# Pairing with an exposed strand of hydroxyisourate hydrolase

The target is hydroxyisourate hydrolase from Pseudonocardia, an enzyme of urate breakdown. The binder is a minibinder of 84 residues. Everything here, structures and outcomes alike, comes from computed prediction; no assay has tested any of it.

Target sequence: MPLTVEVVDLTHGRPASDVRVGLECSDGSVWTAVAAATTDESGRIDDWGGADGHDRDLRLVIDARRYFAAQGLLSSQADITIAVGPTSPWLVRHVPVLLAPFGYSTYTGLSS

Starting design: MSRKPREVEIKIEAYIDGGEESRVEFHSYVRGGSYEEIIRSLKYSYNYYAYQAERNEELREAFRQFARELRKAILELEEELEEQ

Computed backbone of the complex, before any changes:
């Protein structure tokens, strides 16, 4: 199952399209970029070109600043990073990200 | 005069359907901006999770738990704003 990301623009109550999201992988000491994508018109990414293996230690890097700046809004300077650890290969990995200019919220579900 | 920085972080783990092996980790982080902007952002998050709780039976109680934490943070910030 692919890693899926859904980004919602809380300020405008709509999907956050054209959000740049990097996918990074760790070997235990260094984070390396292994893919990048942008959200579609529904605020989703579900194709990482195969870089989103279930046995990898991954993180998402979300460029919220670029998204809000394109709308003429001030926002936090920091990228948002969200850890996505290894999972069983049959488990669904869905990462909702709820954006506001000065913050975010997210949740990651774990089913045993 | 510049707005005073405010940082709010809420991180909780909630169990799904009373199952001890299934959990949801919630994380909300807000920093910078005015108190009003931060409070508004948290209120949008609260409304989202409260809305989702009525539409997702599996995660209902977990969403309600996180919504309660967001509401606590909102009330605390509103009190701080009134004290300025």
């Amino acid at each position: 199952m692919p890693l899926t990301v859904e980004v919602v623009d809380l300020t405008h109550g709509r999907p956050a399209s054209d959000v740049r999201v990097g996918l990074e992988c760790s070997d235990g000491s260094v984070w390396t970029a292994v893919a990048a994508a942008t959200t579609d018109e529904s605020g989703r990414i579900d194709d990482w070109g195969g870089a989103d293996g279930h046995d990898r230690d991954l993180r998402l890097v979300i460029d919220a600043r670029r998204y809000f700046a394109a709308q003429g809004l001030l926002s936090s300077q920091a990228d948002i990073t969200i850890a996505v650890g290894p999972t069983s290969p049959w488990l669904v990995r869905h990462v909702p990200v709820l954006l506001a200019p000065f913050g975010y919220s997210t949740y990651t579900g774990l089913s045993s | 005069m510049s707005r005073k920085p405010r940082e709010v972080e809420i991180k909780i783990e909630a169990y799904i359907d009373g199952g001890e092996e299934s959990r949801v980790e919630f994380h909300s982080y807000v920093r910078g901006g005015s108190y009003e902007e931060i409070i508004r952002s948290l209120k949008y998050s609260y409304n989202y999770y409260a809305y989702q709780a009525e539409r997702n039976e599996e995660l209902r109680e977990a969403f309600r738990q996180f919504a309660r934490e967001l509401r606590k943070a909102i009330l605390e910030l509103e009190e701080e704003l009134e004290e300025q």

The site poses a mixed chemical problem. A target strand running from Phe102 to Leu110 offers backbone groups that want hydrogen-bonding partners. Around it lie greasy and aromatic side chains (Leu10, Leu98, Phe102, Tyr104, Tyr107, Leu110) and small polar ones (Thr11, Ser105, Thr106). A binder has to satisfy the backbone and cover the grease without burying unpaired charge.

The starting design sets its strand 2 beside that target strand. Binder residues 23, 25, 27, 29 and 31 pair, backbone to backbone, with target residues 110, 108, 106, 104 and 102. Binder helix 1 covers the neighboring surface with Tyr44, Tyr48 and Tyr49. This is the first working design.

## Step 1: p.Ser22Asn, p.Gly33Trp, p.Tyr49Gln

Ser22 and Gly33 sit in binder loops and only graze the target, near Leu110 and Phe102 respectively. Tyr49, on helix 1, lies against the target's Leu98, Ser105 and Tyr107 and hydrogen-bonds to Ser105.

Swap in these three mutations and the binder ends up a weaker binder, by prediction. The working design stays as it is. Gln49 keeps only slight contact with Leu98 and Ser105, and Trp33 finds no lasting contact. Losing the aromatic ring at 49 probably costs greasy contact, though the three changes are not separated.

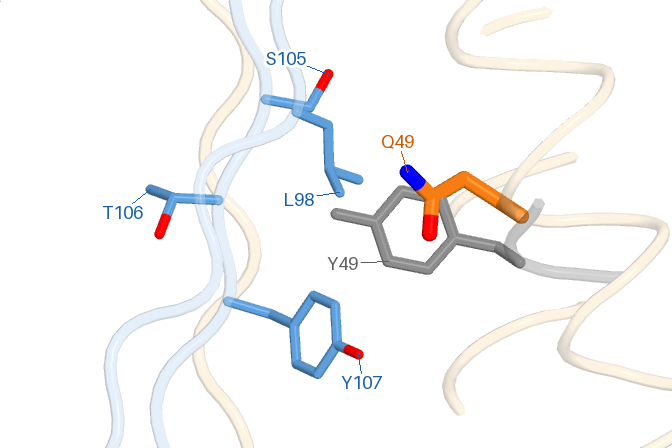
Close-up of p.Tyr49Gln, with the old side chain in gray, the new one in orange and the target's Leu98, Ser105, Thr106 and Tyr107 in blue. The close-ups each come from a single predicted structure, whose polar contacts are dashed; the text counts only contacts that most of the models share.

## Step 2: p.Ser28Thr, p.Ser41Ala

Ser28, on strand 2, hydrogen-bonds to the backbone of the target's Tyr104 and touches Ser105. Ser41, on helix 1, just brushes the target's Ala100 and Pro101.

Should the binder carry both mutations, its predicted affinity for the target will rise, and by a large margin. Both enter the working design. Thr28 now hydrogen-bonds to Ser105, and Ala41 rests against Phe102, where the binder's Ile38 joins it. Trading a polar group for a methyl beside an aromatic ring is a plausible gain, but the pair shares the credit.

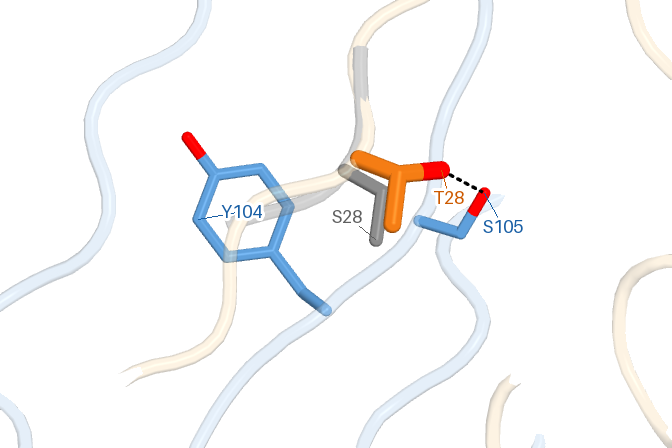
Close-up of p.Ser28Thr beside the target's Tyr104 and Ser105.

## Step 3: p.Glu25Ala, p.Tyr48Trp

Glu25, on strand 2, pairs through its backbone with the target's Thr108. Tyr48, on helix 1, covers the target's Leu98.

The interface with the target after these mutations is plausibly less stable, according to the model. Neither is kept. Yet Ala25 holds its backbone pairing and adds contact with Leu110, while Trp48 reaches Pro96, Leu98 and Tyr107. The contacts alone don't explain the loss; more touching is not always better.

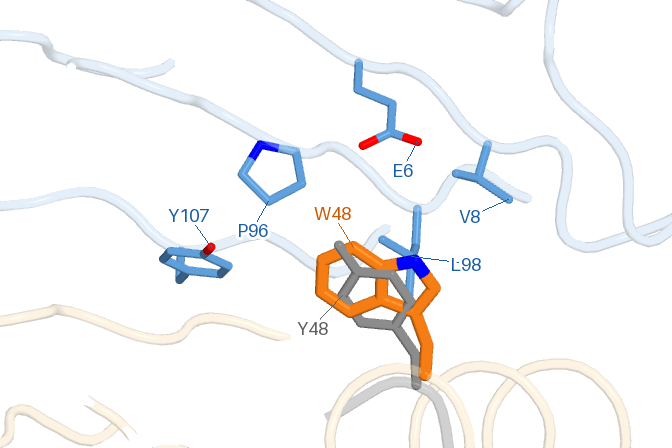
Close-up of p.Tyr48Trp with the target's Glu6, Val8, Pro96, Leu98 and Tyr107.

## Step 4: p.Phe26Leu, p.Gly33Val, p.Ile38Val

Phe26, on strand 2, lies against the target's Tyr107. Gly33, in the loop after it, grazes Phe102, and Ile38, on helix 1, presses against that same Phe102.

If these mutations are made, the binder is predicted to bind the target much worse. The working design stands. Leu26 still covers Tyr107, but Val33 and Val38 have no steady contact, and the binder's His27 loses its hydrogen bond to Tyr104. The shorter Val38 may simply fall short of Phe102; which change matters most stays open.

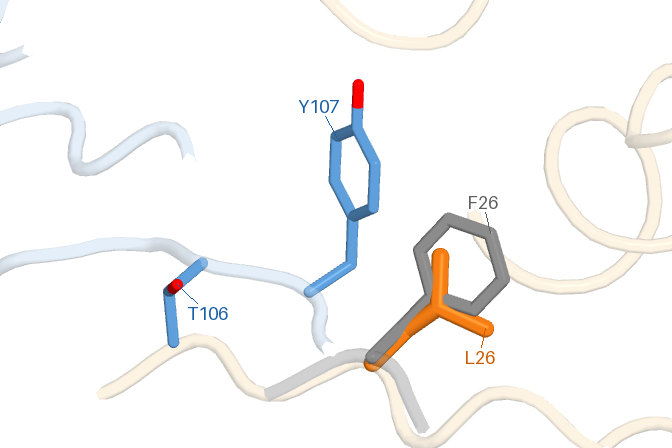
Close-up of p.Phe26Leu with the target's Thr106 and Tyr107.

## Step 5: p.Tyr15Ile, p.His27Tyr, p.Val30Ala

Tyr15, on strand 1, has no steady target contact. His27, on strand 2, hydrogen-bonds to the target's Tyr104 and pairs by backbone with Thr106. Val30, also on strand 2, leans on Phe102.

For the binder carrying all three, the association with the target is favored over the working design in the prediction. They are carried forward together. Tyr27 now covers Tyr104 and Thr106, keeps the Thr106 pairing and gains a backbone hydrogen bond to Ser105. Ala30 only skims Phe102 and Gly103. The larger aromatic at 27 likely suits this surface, although no single mutation can claim the gain.

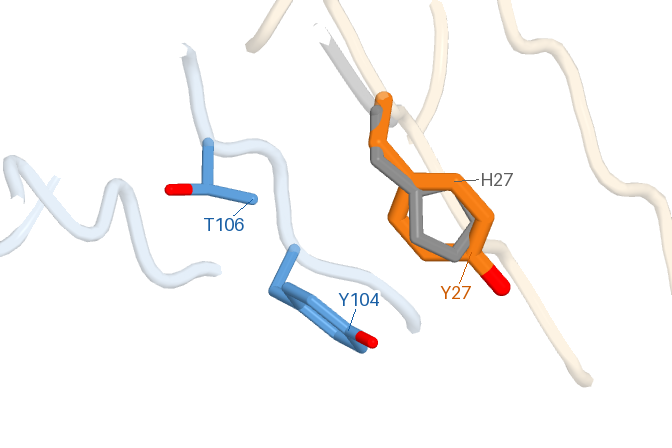
Close-up of p.His27Tyr with the target's Tyr104 and Thr106.

## Step 6: p.Glu25Asp, p.Phe26Tyr, p.Ala30Glu

All three sit on strand 2. Glu25 pairs with the target's Thr108 and touches Leu110, Phe26 covers Tyr107, and Ala30 lies lightly near Phe102 and Gly103.

Swap in this trio and the binder ends up a much weaker binder, the model predicts. None is kept. The whole binder shifts on the target: Asp25 loses its pairing, Tyr26 moves to Tyr104 and Ser105, and Glu30 has no steady contact. Tyr27 also gives up its Thr106 pairing. A charge at 30, close to greasy Phe102, is one possible cause among three.

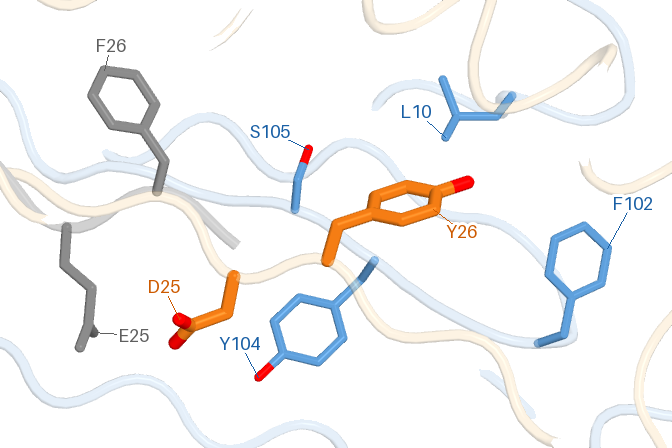
Close-up of p.Glu25Asp and p.Phe26Tyr, the old binder laid onto the new pose, with the target's Leu10, Phe102, Tyr104 and Ser105.

## Step 7: p.Tyr29Thr, p.Arg31Val

Tyr29 pairs by backbone with the target's Tyr104 and lies against its side chain. Arg31, farther along strand 2, uses its backbone to bond with Ser76 and Phe102.

Should the binder carry both, its affinity for the target is expected to fall. The working design is unchanged. Thr29 and Val31 retain every one of those contacts; the losses are elsewhere, where Tyr27 leaves Thr106 and Tyr44 leaves Ala100. Why that happens isn't clear from the contacts.

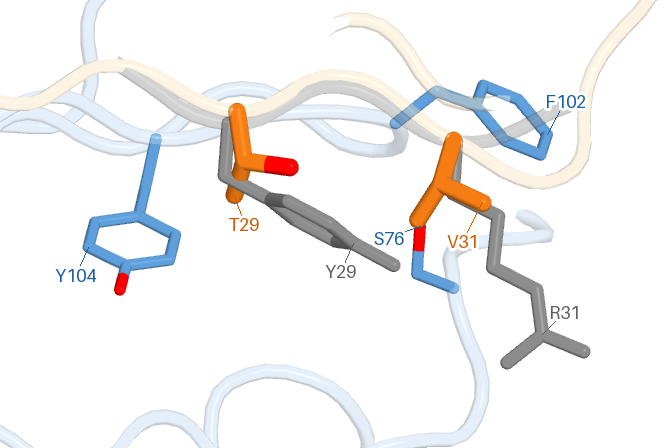
Close-up of p.Tyr29Thr and p.Arg31Val with the target's Ser76, Phe102 and Tyr104.

## Step 8: p.Phe26Val, p.Tyr27Asn

Phe26 covers the target's Tyr107. Its neighbor Tyr27 covers Tyr104 and Thr106 while its backbone bonds to Ser105 and Thr106.

The interface with the target after these mutations is plausibly far less stable, as modelled. Both are dropped. Asn27 keeps the backbone bonds but loses the side-chain cover, and Val26 still meets Tyr107. A small polar side chain probably can't replace an aromatic one at 27, though Val26 may share the blame.

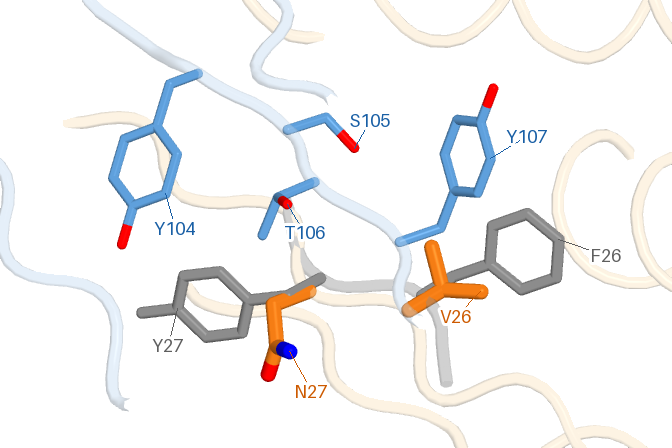
Close-up of p.Tyr27Asn and p.Phe26Val with the target's Tyr104, Ser105, Thr106 and Tyr107.

## Step 9: p.Glu13Asp, p.Tyr48Asp

Glu13, on strand 1, touches the target's Leu110. Tyr48, on helix 1, now covers both Leu10 and Leu98.

If these are made, the binder will bind the target far worse, by prediction. Neither is retained. Asp13 no longer reaches Leu110, and Asp48 keeps Leu98 but not Leu10. The hydrogen bonds that Tyr27 and Tyr49 make to Ser105 vanish too. A short acid among leucines is a likely mismatch at 48.

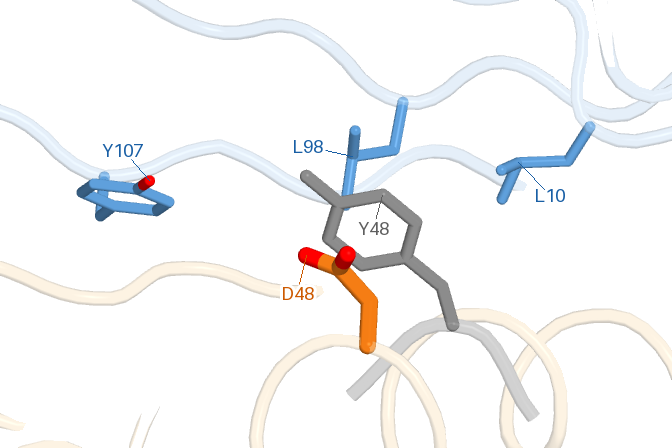
Close-up of p.Tyr48Asp with the target's Leu10, Leu98 and Tyr107.

## Step 10: p.Tyr44Arg, p.Tyr49Glu

Both tyrosines are on helix 1. Tyr44 covers the target's Leu10, Thr11 and Ala100; Tyr49 covers Leu98, Ser105 and Tyr107 and hydrogen-bonds to Ser105.

For the binder carrying this pair, the association with the target is strongly disfavored relative to the working design, the model suggests. The pair is set aside. The predicted placement is too uncertain to read contacts from. Replacing two aromatics with charges likely leaves greasy target surface poorly covered.

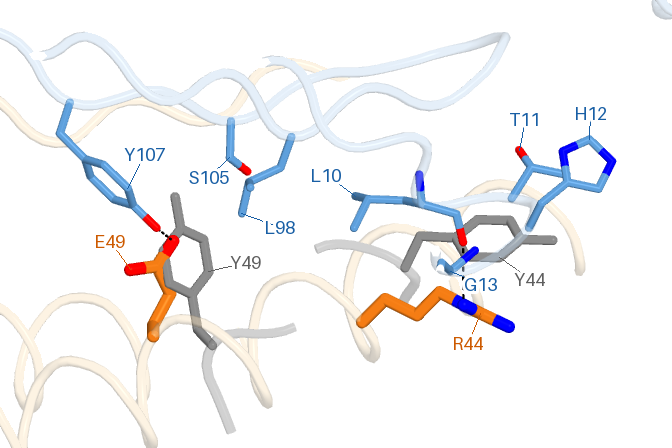
Close-up of p.Tyr49Glu and p.Tyr44Arg with the target's Leu10, Thr11, His12, Gly13, Leu98, Ser105 and Tyr107.

## Step 11: p.Glu21Lys, p.Glu25Asp, p.Leu59Ile

Glu21, in a loop, lightly meets the target's Ser112. Glu25 pairs with Thr108 and touches Leu110. Leu59, in another loop, skims Tyr107.

Swap in all three and the binder ends up a much weaker binder, as computed. The working design remains. Lys21 loses its contact; Asp25 keeps the pairing but not Leu110; Ile59 actually meets Tyr107 more fully. Asp25 is shorter than Glu25, which may explain the lost Leu110 contact, but not necessarily the whole drop.

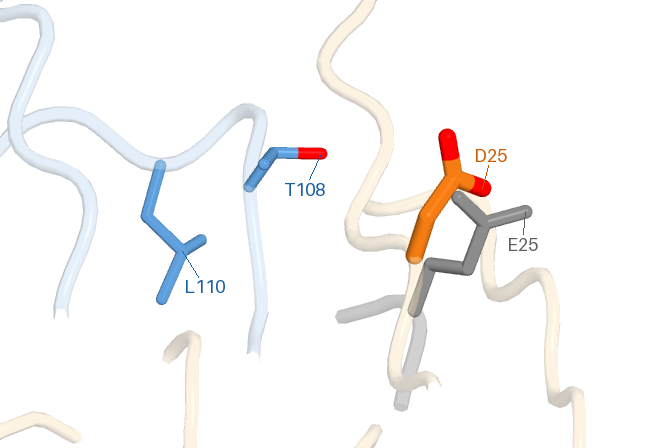
Close-up of p.Glu25Asp with the target's Thr108 and Leu110.

## Step 12: p.Glu13Trp, p.Tyr27Phe, p.Tyr48Glu

Glu13 touches the target's Leu110, Tyr27 covers Tyr104 and Thr106, and Tyr48 covers Leu10 and Leu98.

Should the binder carry these, its predicted affinity for the target will fall sharply. None goes forward. Phe27 reproduces every contact of Tyr27, and Glu48 still lies near both leucines, while Trp13 loses Leu110. Putting a charge against leucines is a plausible cost, but the trio can't be untangled.

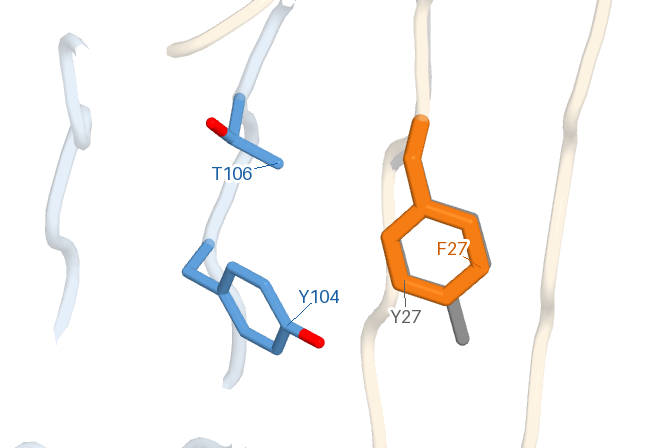
Close-up of p.Tyr27Phe with the target's Tyr104 and Thr106.

## Step 13: p.Phe26Val, p.Glu37Lys, p.Tyr48Glu

Phe26 covers the target's Tyr107. On helix 1, Glu37 rests against Phe102 and Tyr48 against Leu10 and Leu98.

The interface with the target after this set is plausibly much less stable, on the model's evidence. The working design holds. No trustworthy placement emerges, so individual contacts can't be compared. Loss of aromatic cover at 26 and 48 is a reasonable suspicion, no more.

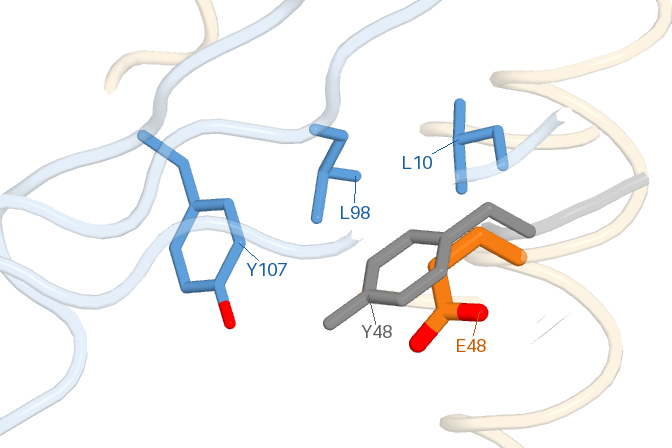
Close-up of p.Tyr48Glu with the target's Leu10, Leu98 and Tyr107.

## Step 14: p.Tyr44Arg, p.Leu59Phe

Tyr44 covers the target's Leu10, Thr11 and Ala100. Leu59 skims Tyr107.

If both are made, the binder is expected to bind the target far worse. Neither is adopted. Arg44 holds on to Leu10 and Thr11, even gaining a hydrogen bond to Thr11, but leaves Ala100; Phe59 turns to Leu110. One new polar bond probably doesn't repay the lost aromatic cover, if 44 is indeed the cause.

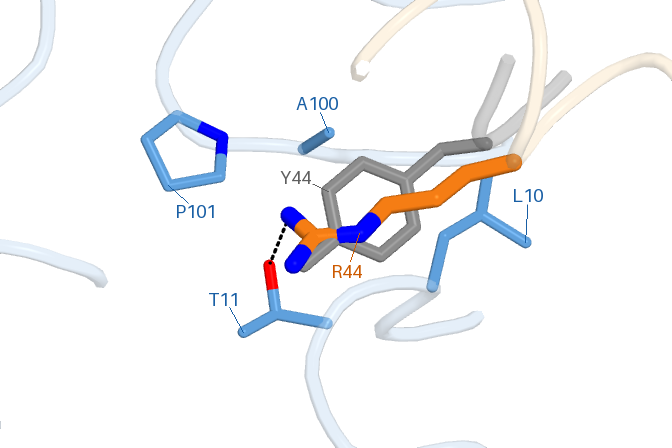
Close-up of p.Tyr44Arg with the target's Leu10, Thr11, Ala100 and Pro101.

## Step 15: p.Arg23Leu, p.Leu75Glu

Arg23, at the start of strand 2, pairs by backbone with the target's Leu110. Leu75, on helix 2, has no steady target contact.

For the binder carrying both, the association with the target is predicted to be disfavored relative to the working design. They are left out. Leu23 keeps the pairing and adds side-chain contact with Leu110, and Glu75 stays clear of the target. The visible contacts give no reason for the decline.

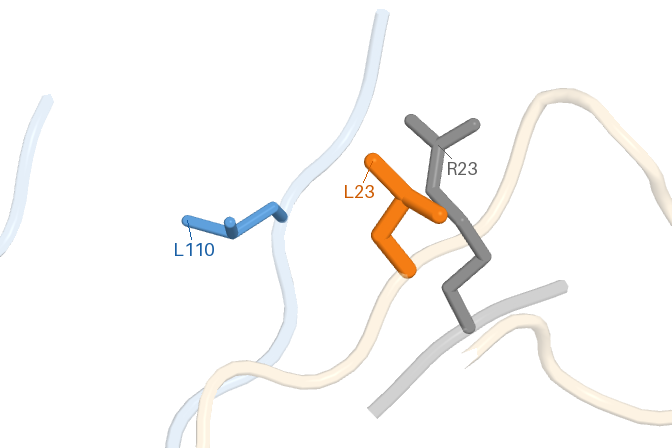
Close-up of p.Arg23Leu with the target's Leu110.

## Step 16: p.Phe26Leu, p.Tyr29Thr, p.Ser45Ile

Phe26 covers the target's Tyr107, and Tyr29 pairs with Tyr104 and touches its side chain. Ser45, on helix 1, brushes Leu10 and Ser105.

Swap in the three and the binder ends up a stronger binder, by prediction. All three join the working design. Leu26 and Thr29 preserve the old contacts, while Ile45 settles against Leu10, Tyr104 and Ser105. A larger greasy side chain at 45 likely covers more of this surface, though the mutations arrive together.

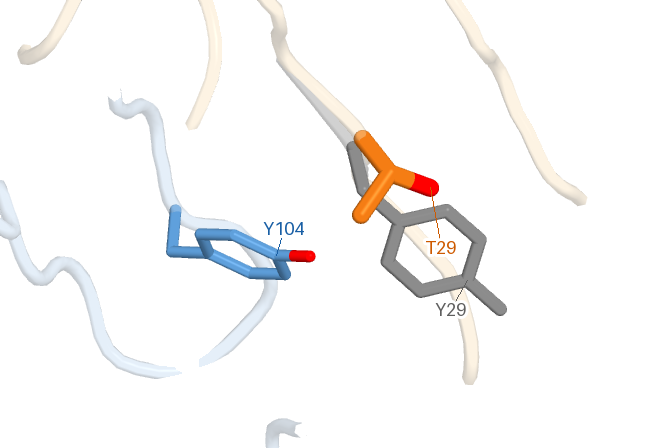
Close-up of p.Tyr29Thr with the target's Tyr104.

## Step 17: p.Arg23Lys, p.Glu25Ala, p.Thr29Tyr

These strand 2 residues pair by backbone with the target's Leu110, Thr108 and Tyr104 in turn. Glu25 also touches Leu110, and Thr29 touches Tyr104.

Should the binder carry them, its affinity for the target is predicted to hold roughly steady. With no clear gain, the working design stays put. All three pairings survive, and Lys23 adds contact with Leu110. The shared backbone bonds probably make these side chains fairly interchangeable, at least as a set.

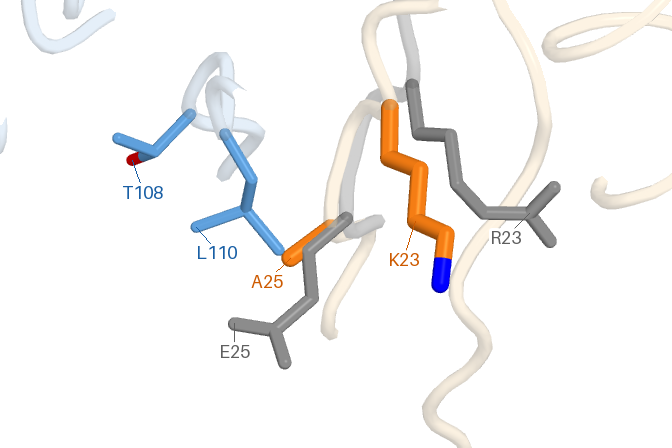
Close-up of p.Glu25Ala and p.Arg23Lys with the target's Thr108 and Leu110.

## Step 18: p.Arg31Met, p.Ile45Asn, p.Tyr48Met

Arg31 pairs by backbone with the target's Phe102. Ile45 covers Leu10, Tyr104 and Ser105, and Tyr48 covers Leu10 and Leu98.

The interface with the target after these mutations is plausibly far less stable, in the model's view. None is kept. Met31 and Met48 maintain their contacts, but Asn45 is left with only light ones. Polar Asn probably suits the greasy patch near Leu10 less well than Ile, with the other two changes still in question.

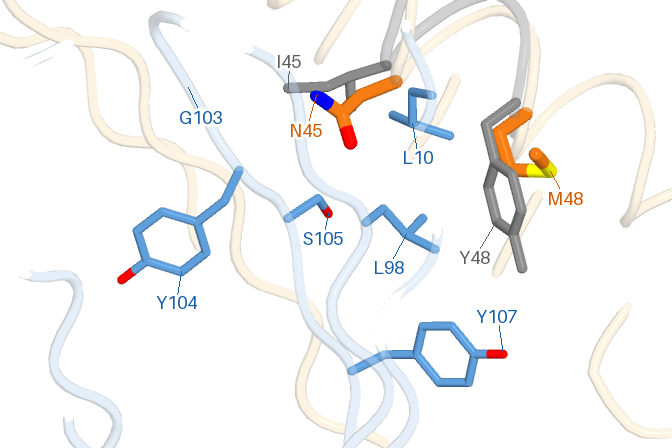
Close-up of p.Ile45Asn and p.Tyr48Met with the target's Leu10, Leu98, Gly103, Tyr104, Ser105 and Tyr107.

## The final design

The best design overall is the one formed at step 16. It differs from the start by p.Tyr15Ile, p.Leu26's predecessor change p.Phe26Leu, p.His27Tyr, p.Ser28Thr, p.Tyr29Thr, p.Val30Ala, p.Ser41Ala and p.Ser45Ile, and it is predicted to bind far better than the start.

Final design: MSRKPREVEIKIEAIIDGGEESRVELYTTARGGSYEEIIRALKYIYNYYAYQAERNEELREAFRQFARELRKAILELEEELEEQ

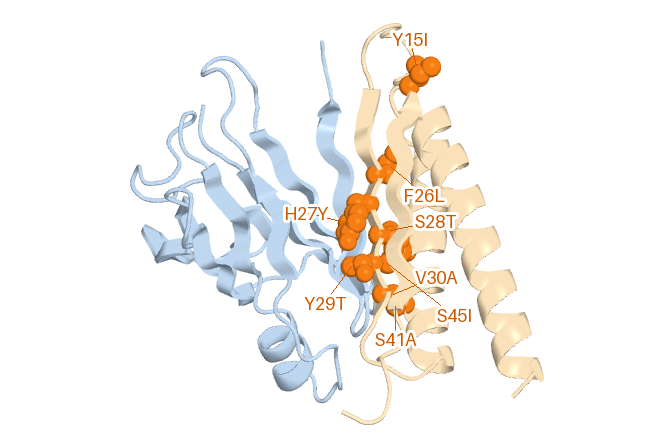
The whole final complex, with the target in pale blue, the binder in pale orange and the side chains that differ from the start as orange spheres.

## What this target wants from a binder

The predictions favor a binder strand that pairs with the target's 102 to 110 stretch through binder positions 23, 25, 27, 29 and 31. Side chains there vary in how much they matter. Lys23, Ala25 and Tyr29 together are neutral, while Asp25 appears only in sets that fare far worse. At 27, an aromatic side chain over Tyr104 and Thr106 looks best; Phe remains unresolved because its partners changed too.

At 26, facing Tyr107, Leu appears in both a losing and a winning set, so its company matters; Val and Tyr appear only in losing ones. Thr28, bonding to Ser105, and Ala41, against Phe102, belong to the set with the largest single-step gain.

On helix 1, the predictions favor keeping Tyr44, Tyr48 and Tyr49 over the target's Leu10, Leu98 and Tyr107, with a greasy Ile45 between them. Every replacement tried at those tyrosines sits in a losing set, including Trp48 and Met48, so bulk or grease alone may not suffice.

What to avoid, with the doubt that combined changes leave, is charge at 44, 48 or 49, a small polar residue at 27 or 45, and an acid at 30. Keeping a contact, or even adding one, does not guarantee a better prediction.